Client: What surface does my minibinder cover on its target, a CopG family transcriptional regulator from Nostocaceae?

The target is: MLSLPSFDNQRLIFHSARQTLRKAEMARVAVREWLNQHDCELEEWKSKKASELGISISRLEQKLLAAAQHQAITNKGDNNSNPEEDSV

The 89-residue starting binder is: SPEEVQEALEALGSAIETMRELAKQGLLDESTVESLESVYQFLVEVFKEIEENGEEDAISDEEKVQMVSALTRMASILIAIAKMSFLLN

A model of the two together, with the target as the first chain:
């Protein structure tokens, strides 16, 4: 006890640590809330689109993720063109 | 590792920029982009404070990456929807 920081310094250390832990939890909540908000909008869109296409929502989601991954290799594809001549 | 956290944050920042461009085209709601950018900025501030204060137990680097990557994954799906809707219509 006597080798510890002064009473005022100990209170500052506890207050600072508590504030950091509180902000960490607020960050977790912010991420979760943003994801949850857009899950509802995405769910509605996926349900409607899956119904239009006659496929399951899980299969539609897989198609969306695959399309996002393939964006990096797509160069705007023309017909049977080789790598672009002009804007592709 | 701190490098992995930084890489994850940069990926999210890039996704936000793409979303902003799509929002200008009317393919995404501007409020969606603005809210994600606010969360991104808040994460940057909190992660910096944790590192400066040595409070790694508050959020580990592994959890930081997971939090940021979850946002980037959702952003990527929204980007794909916007681009696919444009191309399909």
């Amino acid at each position: 006890m006597l080798s510890l920081p002064s009473f005022d310094n100990q209170r500052l250390i506890f207050h600072s640590a508590r504030q950091t832990l509180r902000k960490a939890e607020m960050a977790r909540v912010a991420v979760r809330e943003w994801l949850n908000q857009h899950d509802c909008e995405l769910e509605e869109w996926k349900s409607k689109k899956a119904s239009e296409l006659g496929i399951s929502i899980s299969r539609l989601e897989q198609k969306l993720l695959a399309a996002a991954q393939h964006q990096a290799i797509t160069n705007k594809g023309d017909n049977n063109s080789n790598p672009e001549e002009d804007s592709v | 590792s701190p490098e992995e956290v930084q890489e994850a944050l940069e990926a999210l920042g890039s996704a936000i920029e793409t979303m902003r461009e799509l929002a200008k085209q009317g393919l995404l709601d501007e409020s969606t982009v603005e809210s994600l950018e606010s969360v991104y900025q808040f994460l940057v501030e909190v992660f910096k404070e944790i590192e400066e204060n040595g409070e790694e137990d508050a959020i580990s680097d592994e959890e930081k990456v997971q939090m940021v990557s979850a946002l980037t994954r959702m952003a990527s799906i929204l980007i794909a929807i916007a681009k696919m809707s444009f191309l399909l219509n």

Consultant: It covers a helical surface, with hydrophobic target residues such as V31, W34, L42 and L64 alongside polar ones such as T20, K23 and R28. The binder meets them with its second and third helices and the loop between. Every statement about binding here comes from prediction, with structures and outcomes alike computed rather than measured.

Client: What does I81K do in the binder's third helix?

Consultant: It is predicted to be beneficial and becomes the running best. Isoleucine lies against target W45 and L64, while lysine keeps only W45. Lysine may suit a partly exposed site, laying its carbon chain on the ring with its charge in water, but the contacts alone don't explain the gain.

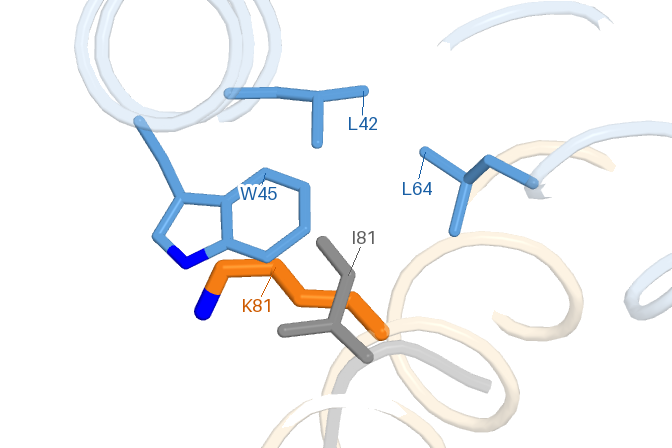
Binder I81K beside target L42, W45 and L64, with the old side chain gray, the new one orange and target residues blue. These views use one predicted model apiece and draw its polar contacts as dashes; the text follows the consensus of the predictions, so the two can differ.

Client: And adding F42L in the second helix, with S76N and I77L in the third?

Consultant: This candidate comes out ahead in the prediction, and all three replacements carry forward. Where serine only grazes target A68, asparagine rests on A68 and A72 and hydrogen-bonds to N75. Binder L77 keeps target L42 and trades L65 for L64 and A68. Binder position 42 loosens its hold on target M26 and A27. The longer polar reach at 76 plausibly helps, though this comparison cannot apportion credit.

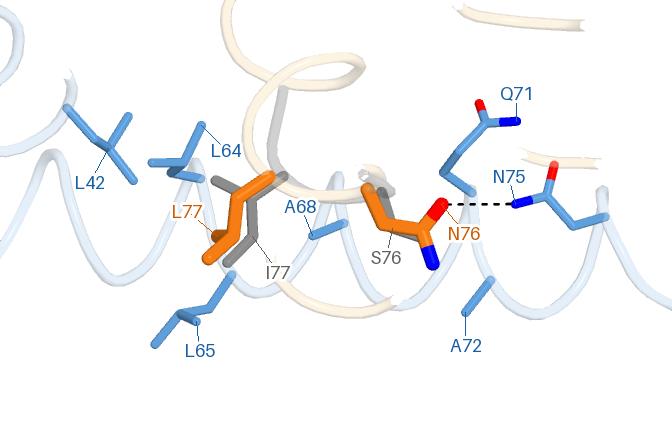
Binder I77L and S76N among target L42, L64, L65, A68, A72 and N75.

Client: How about P2S near the binder's start, with M84E in the third helix?

Consultant: The pair is predicted to be deleterious and is dropped. Neither residue at position 2 holds a contact. Methionine lies on target K63 and L64, whereas glutamate shifts to W45 and a salt bridge with K49, close to target E52. Lost hydrophobic cover and charge repulsion may outweigh that bridge, although P2S could also contribute.

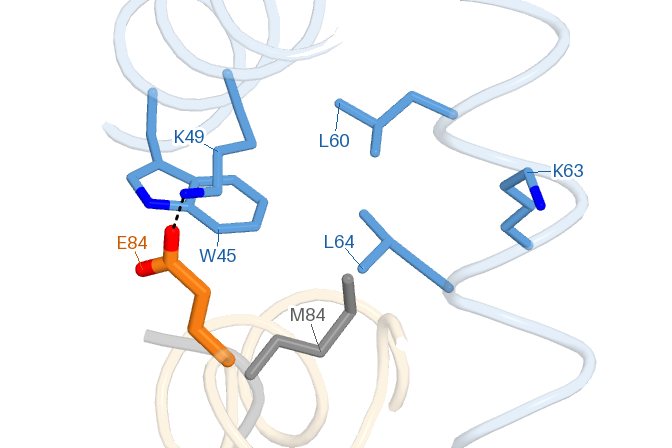
Binder M84E with target W45, K49, K63 and L64.

Client: What happens with L36E in the second helix?

Consultant: It is predicted to be neutral, so leucine stays. Both side chains lean on target W34, suggesting that glutamate's carbon stem can stand in for leucine here.

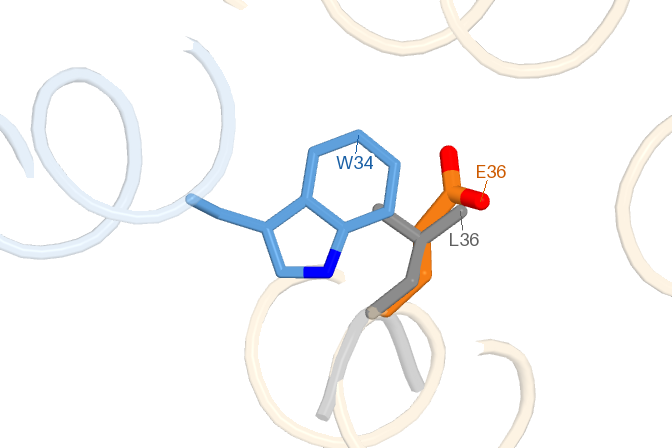
Binder L36E next to target W34.

Client: Suppose T32V and E49A in the second helix accompany L77F?

Consultant: That candidate falls behind the running best in the prediction. Valine touches target H38 as threonine does. Alanine gives up glutamate's hydrogen bond to target T20 and salt bridge with K23. Phenylalanine keeps leucine's partners and adds target L65. The cost could lie in the lost polar bonds or in fitting a bulky ring.

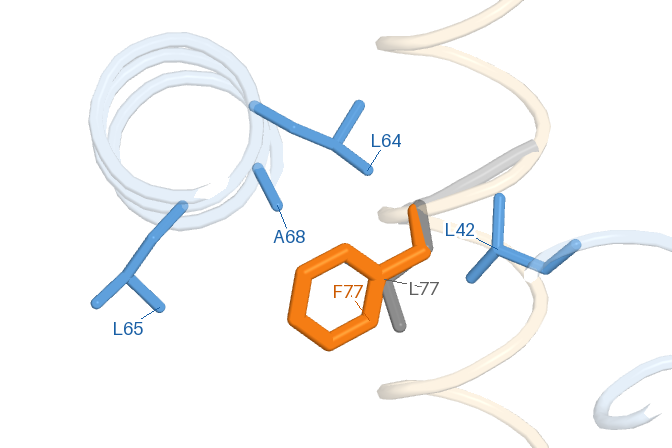
Binder L77F among target L42, L64, L65 and A68.

Client: What about L36Y, with E55A in the loop?

Consultant: Together they are predicted to be deleterious, and neither is kept. Tyrosine reaches target H38 as well as W34, but alanine loses target A17 and scarcely meets T20. Binder T32, V39 and L78 also lose contact with target H38, V31 and W34, respectively. The larger ring may displace its neighbours, or the trimmed loop residue may cover too little.

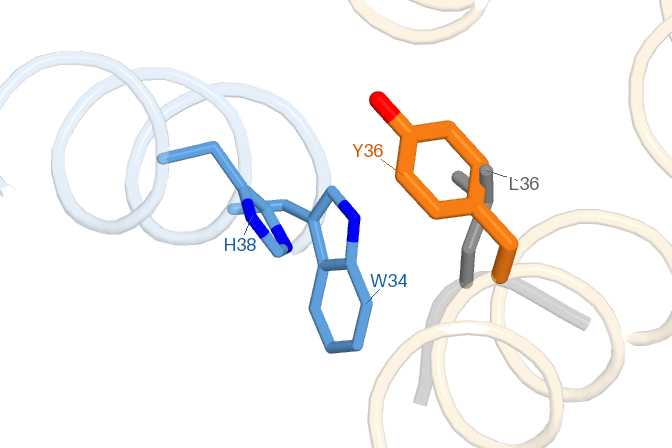
Binder L36Y beside target W34 and H38.

Client: And V39F in the second helix, paired with E55H?

Consultant: They come out level in the prediction, leaving the running best unchanged. Phenylalanine retains target A30 and W34 but loses V31, and binder V46 leaves target A27. Histidine covers target A17 and T20 as glutamate does, so reach may matter more than negative charge at that loop position.

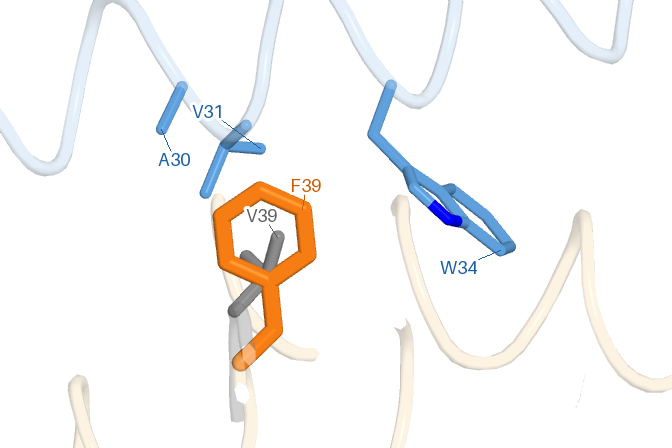
Binder V39F with target A30, V31 and W34.

Client: What does S14T do in the first helix?

Consultant: This replacement is predicted to be neutral and isn't retained. Serine skims target N75 and D78, while threonine's extra bulk settles against N75 without an evident benefit.

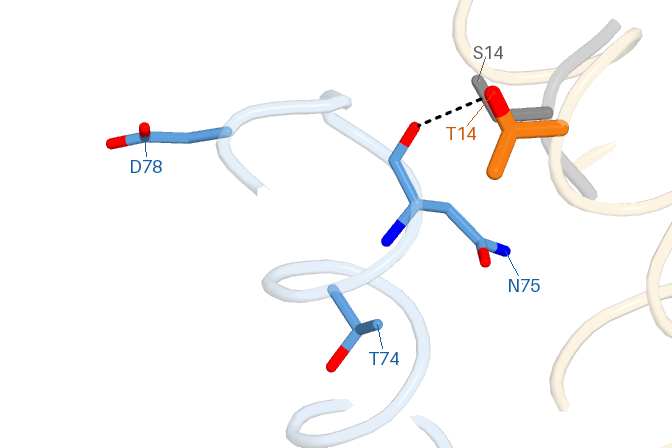
Binder S14T near target T74, N75 and D78.

Client: How do L36M, V39I and the loop replacement A58G fare?

Consultant: The prediction puts them about even with the running best, which stands. Methionine preserves contact with target W34, and isoleucine keeps W34 while losing A30 and V31. Glycine still hydrogen-bonds to target R28, since that bond uses the backbone. Elsewhere, binder M67 gains target V31, while binder L78 and S85 lose contacts.

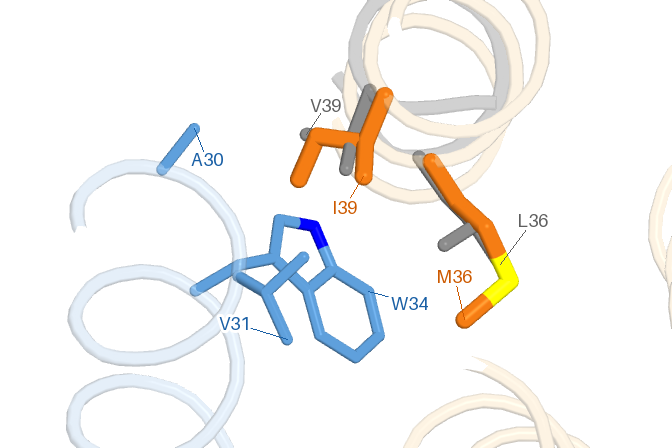
Binder V39I and L36M beside target A30, V31 and W34.

Client: What about L42V in the binder's second helix?

Consultant: It is predicted to be neutral, so leucine remains. Valine sits against target A27, where leucine only brushes M26, A27 and A30. This patch seems to tolerate a smaller hydrophobic side chain.

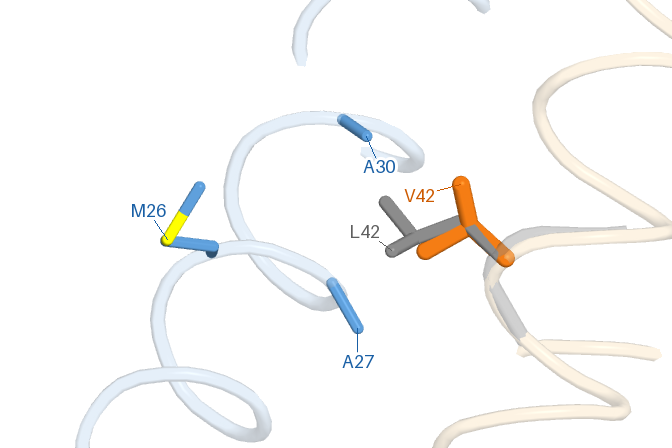
Binder L42V facing target M26, A27 and A30.

Client: And L42F, restoring the starting residue?

Consultant: That also comes out level in the prediction and isn't adopted, although the ring regains target M26 and A27. The reversal suggests that the earlier gain from three replacements comes from S76N, I77L or both.

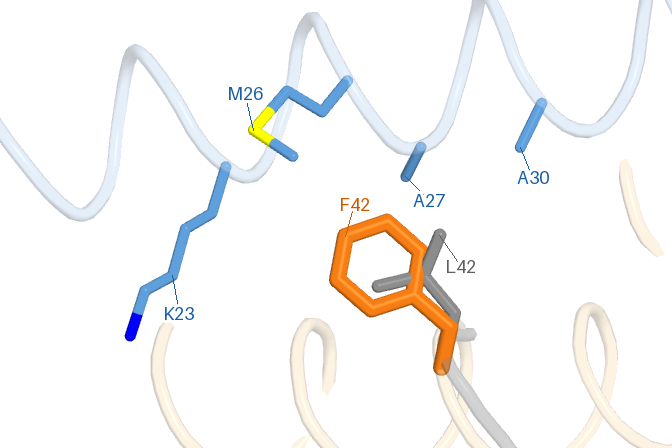
Binder L42F with target K23, M26, A27 and A30.

Client: What follows from A11V in the first helix, with E49D?

Consultant: The candidate is predicted to be neutral and is set aside. Neither alanine nor valine at 11 engages the target steadily. The shorter aspartate keeps the salt bridge with target K23, while losing glutamate's packing there and its hydrogen bond to T20. Charge pairing may be the more useful part of that interaction.

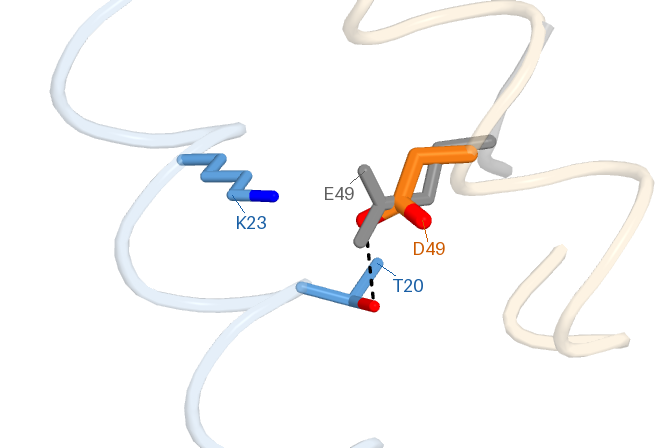
Binder E49D near target T20 and K23.

Client: How does I50L in the second helix compare?

Consultant: It roughly ties with the running best in the prediction, so isoleucine stays. Moving the side chain's branch turns a glancing touch on target T20 into fuller contact, apparently to little effect.

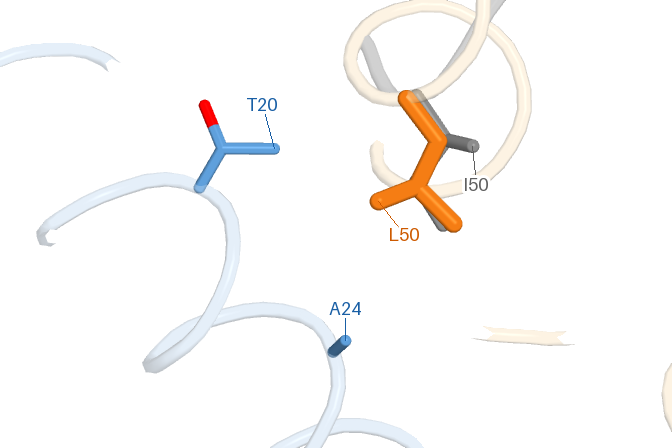
Binder I50L beside target T20 and A24.

Client: And N53E, further along that helix?

Consultant: It is predicted to be neutral and isn't carried forward. Asparagine's hydrogen bond to target T20 gives way to one from glutamate to target S16, plausibly an even trade between hydroxyl partners.

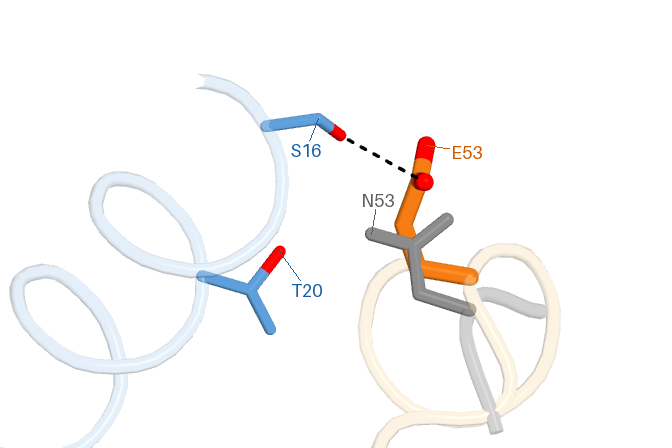
Binder N53E with target S16 and T20.

Client: What about A11N and S14A, both in the first helix?

Consultant: This pair comes out ahead in the prediction and joins the running best. Asparagine just reaches target K76, where alanine has no lasting contact. Alanine at 14 nestles against target N75, which serine only skims, and distant binder L88 gains target L53. The binder may seat itself better overall. Contact with N75 alone is an insufficient explanation, because the neutral S14T makes it too.

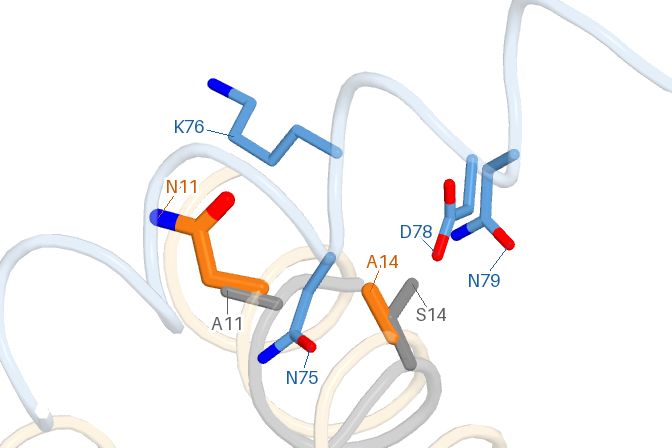
Binder S14A and A11N near target N75, K76, D78 and N79.

Client: What happens with N11A, N76G and L77I together?

Consultant: They are predicted to be strongly deleterious, and the running best stands. Alanine loses the light touch on target K76. Glycine gives up target A72 and the hydrogen bond to N75, hardly reaching A68. Isoleucine keeps target L42 and L65 but loses L64 and A68. Binder A14 and T18 also let go of target N75, and binder K81 of target L42. Glycine tends to destabilize helices and isoleucine branches close to the backbone, so the whole patch may loosen, though no single replacement can be blamed.

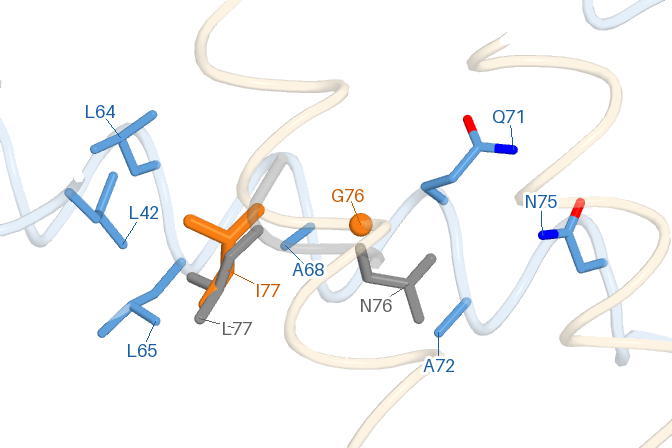
Binder L77I and N76G among target L42, L64, L65, A68, A72 and N75.

Client: And E7R in the first helix, with L43I in the second?

Consultant: The combination is predicted to be neutral, and neither is kept. Arginine loses glutamate's salt bridge with target K76, while isoleucine meets target V31 as leucine does. That bridge therefore looks dispensable.

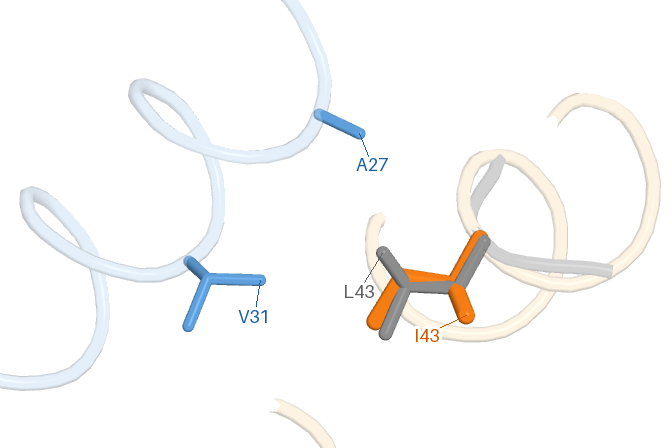
Binder L43I beside target A27 and V31.

Client: Which design is best overall?

Consultant: The one carrying A11N, S14A, F42L, S76N, I77L and I81K. It comes out far ahead of the start in the prediction, with a confidently modelled interface.

Its sequence is: SPEEVQEALENLGAAIETMRELAKQGLLDESTVESLESVYQLLVEVFKEIEENGEEDAISDEEKVQMVSALTRMANLLIAKAKMSFLLN

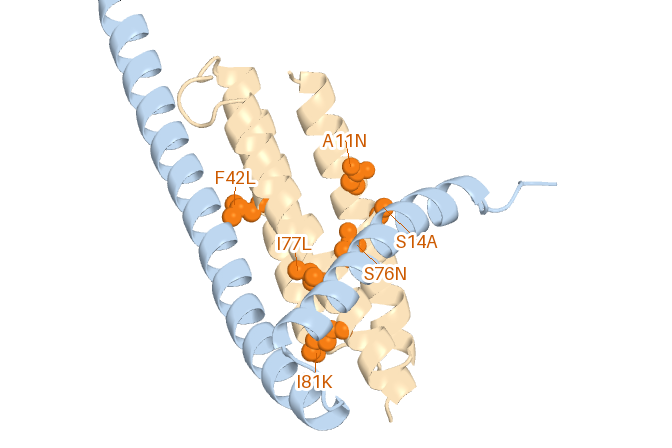
The whole final complex, with the target pale blue, the binder pale orange and side chains that differ from the start as orange spheres.

Client: So what does this target want from a binder?

Consultant: The predictions favor a hydrophobic middle with polar partners at either end. Binder V39, L43, M67, L71, M74 and L78 cover the patch around target V31, W34 and L35, though the last four are never varied. At one end, an acidic residue at binder 49 pairs with target K23, and binder E63 with target R28.

The strongest indication concerns binder 76 and 77, taken together. The predictions favor asparagine at 76, reaching target A68, A72 and N75, and leucine at 77, fitting among target L42, L64, L65 and A68. They also favor binder K81 over isoleucine beside target W45, and binder N11 with A14 near target N75 and K76. Binder 42 accepts several hydrophobic sizes, and 43, 50 and 53 tolerate the replacements tried.

The features to avoid are less certain, because each appears in a combination that falls behind in the prediction. They are glycine at binder 76, isoleucine or phenylalanine at 77, glutamate in place of methionine at 84, tyrosine at 36, and alanine at 49 or 55. An added contact or salt bridge does not by itself ensure better predicted binding.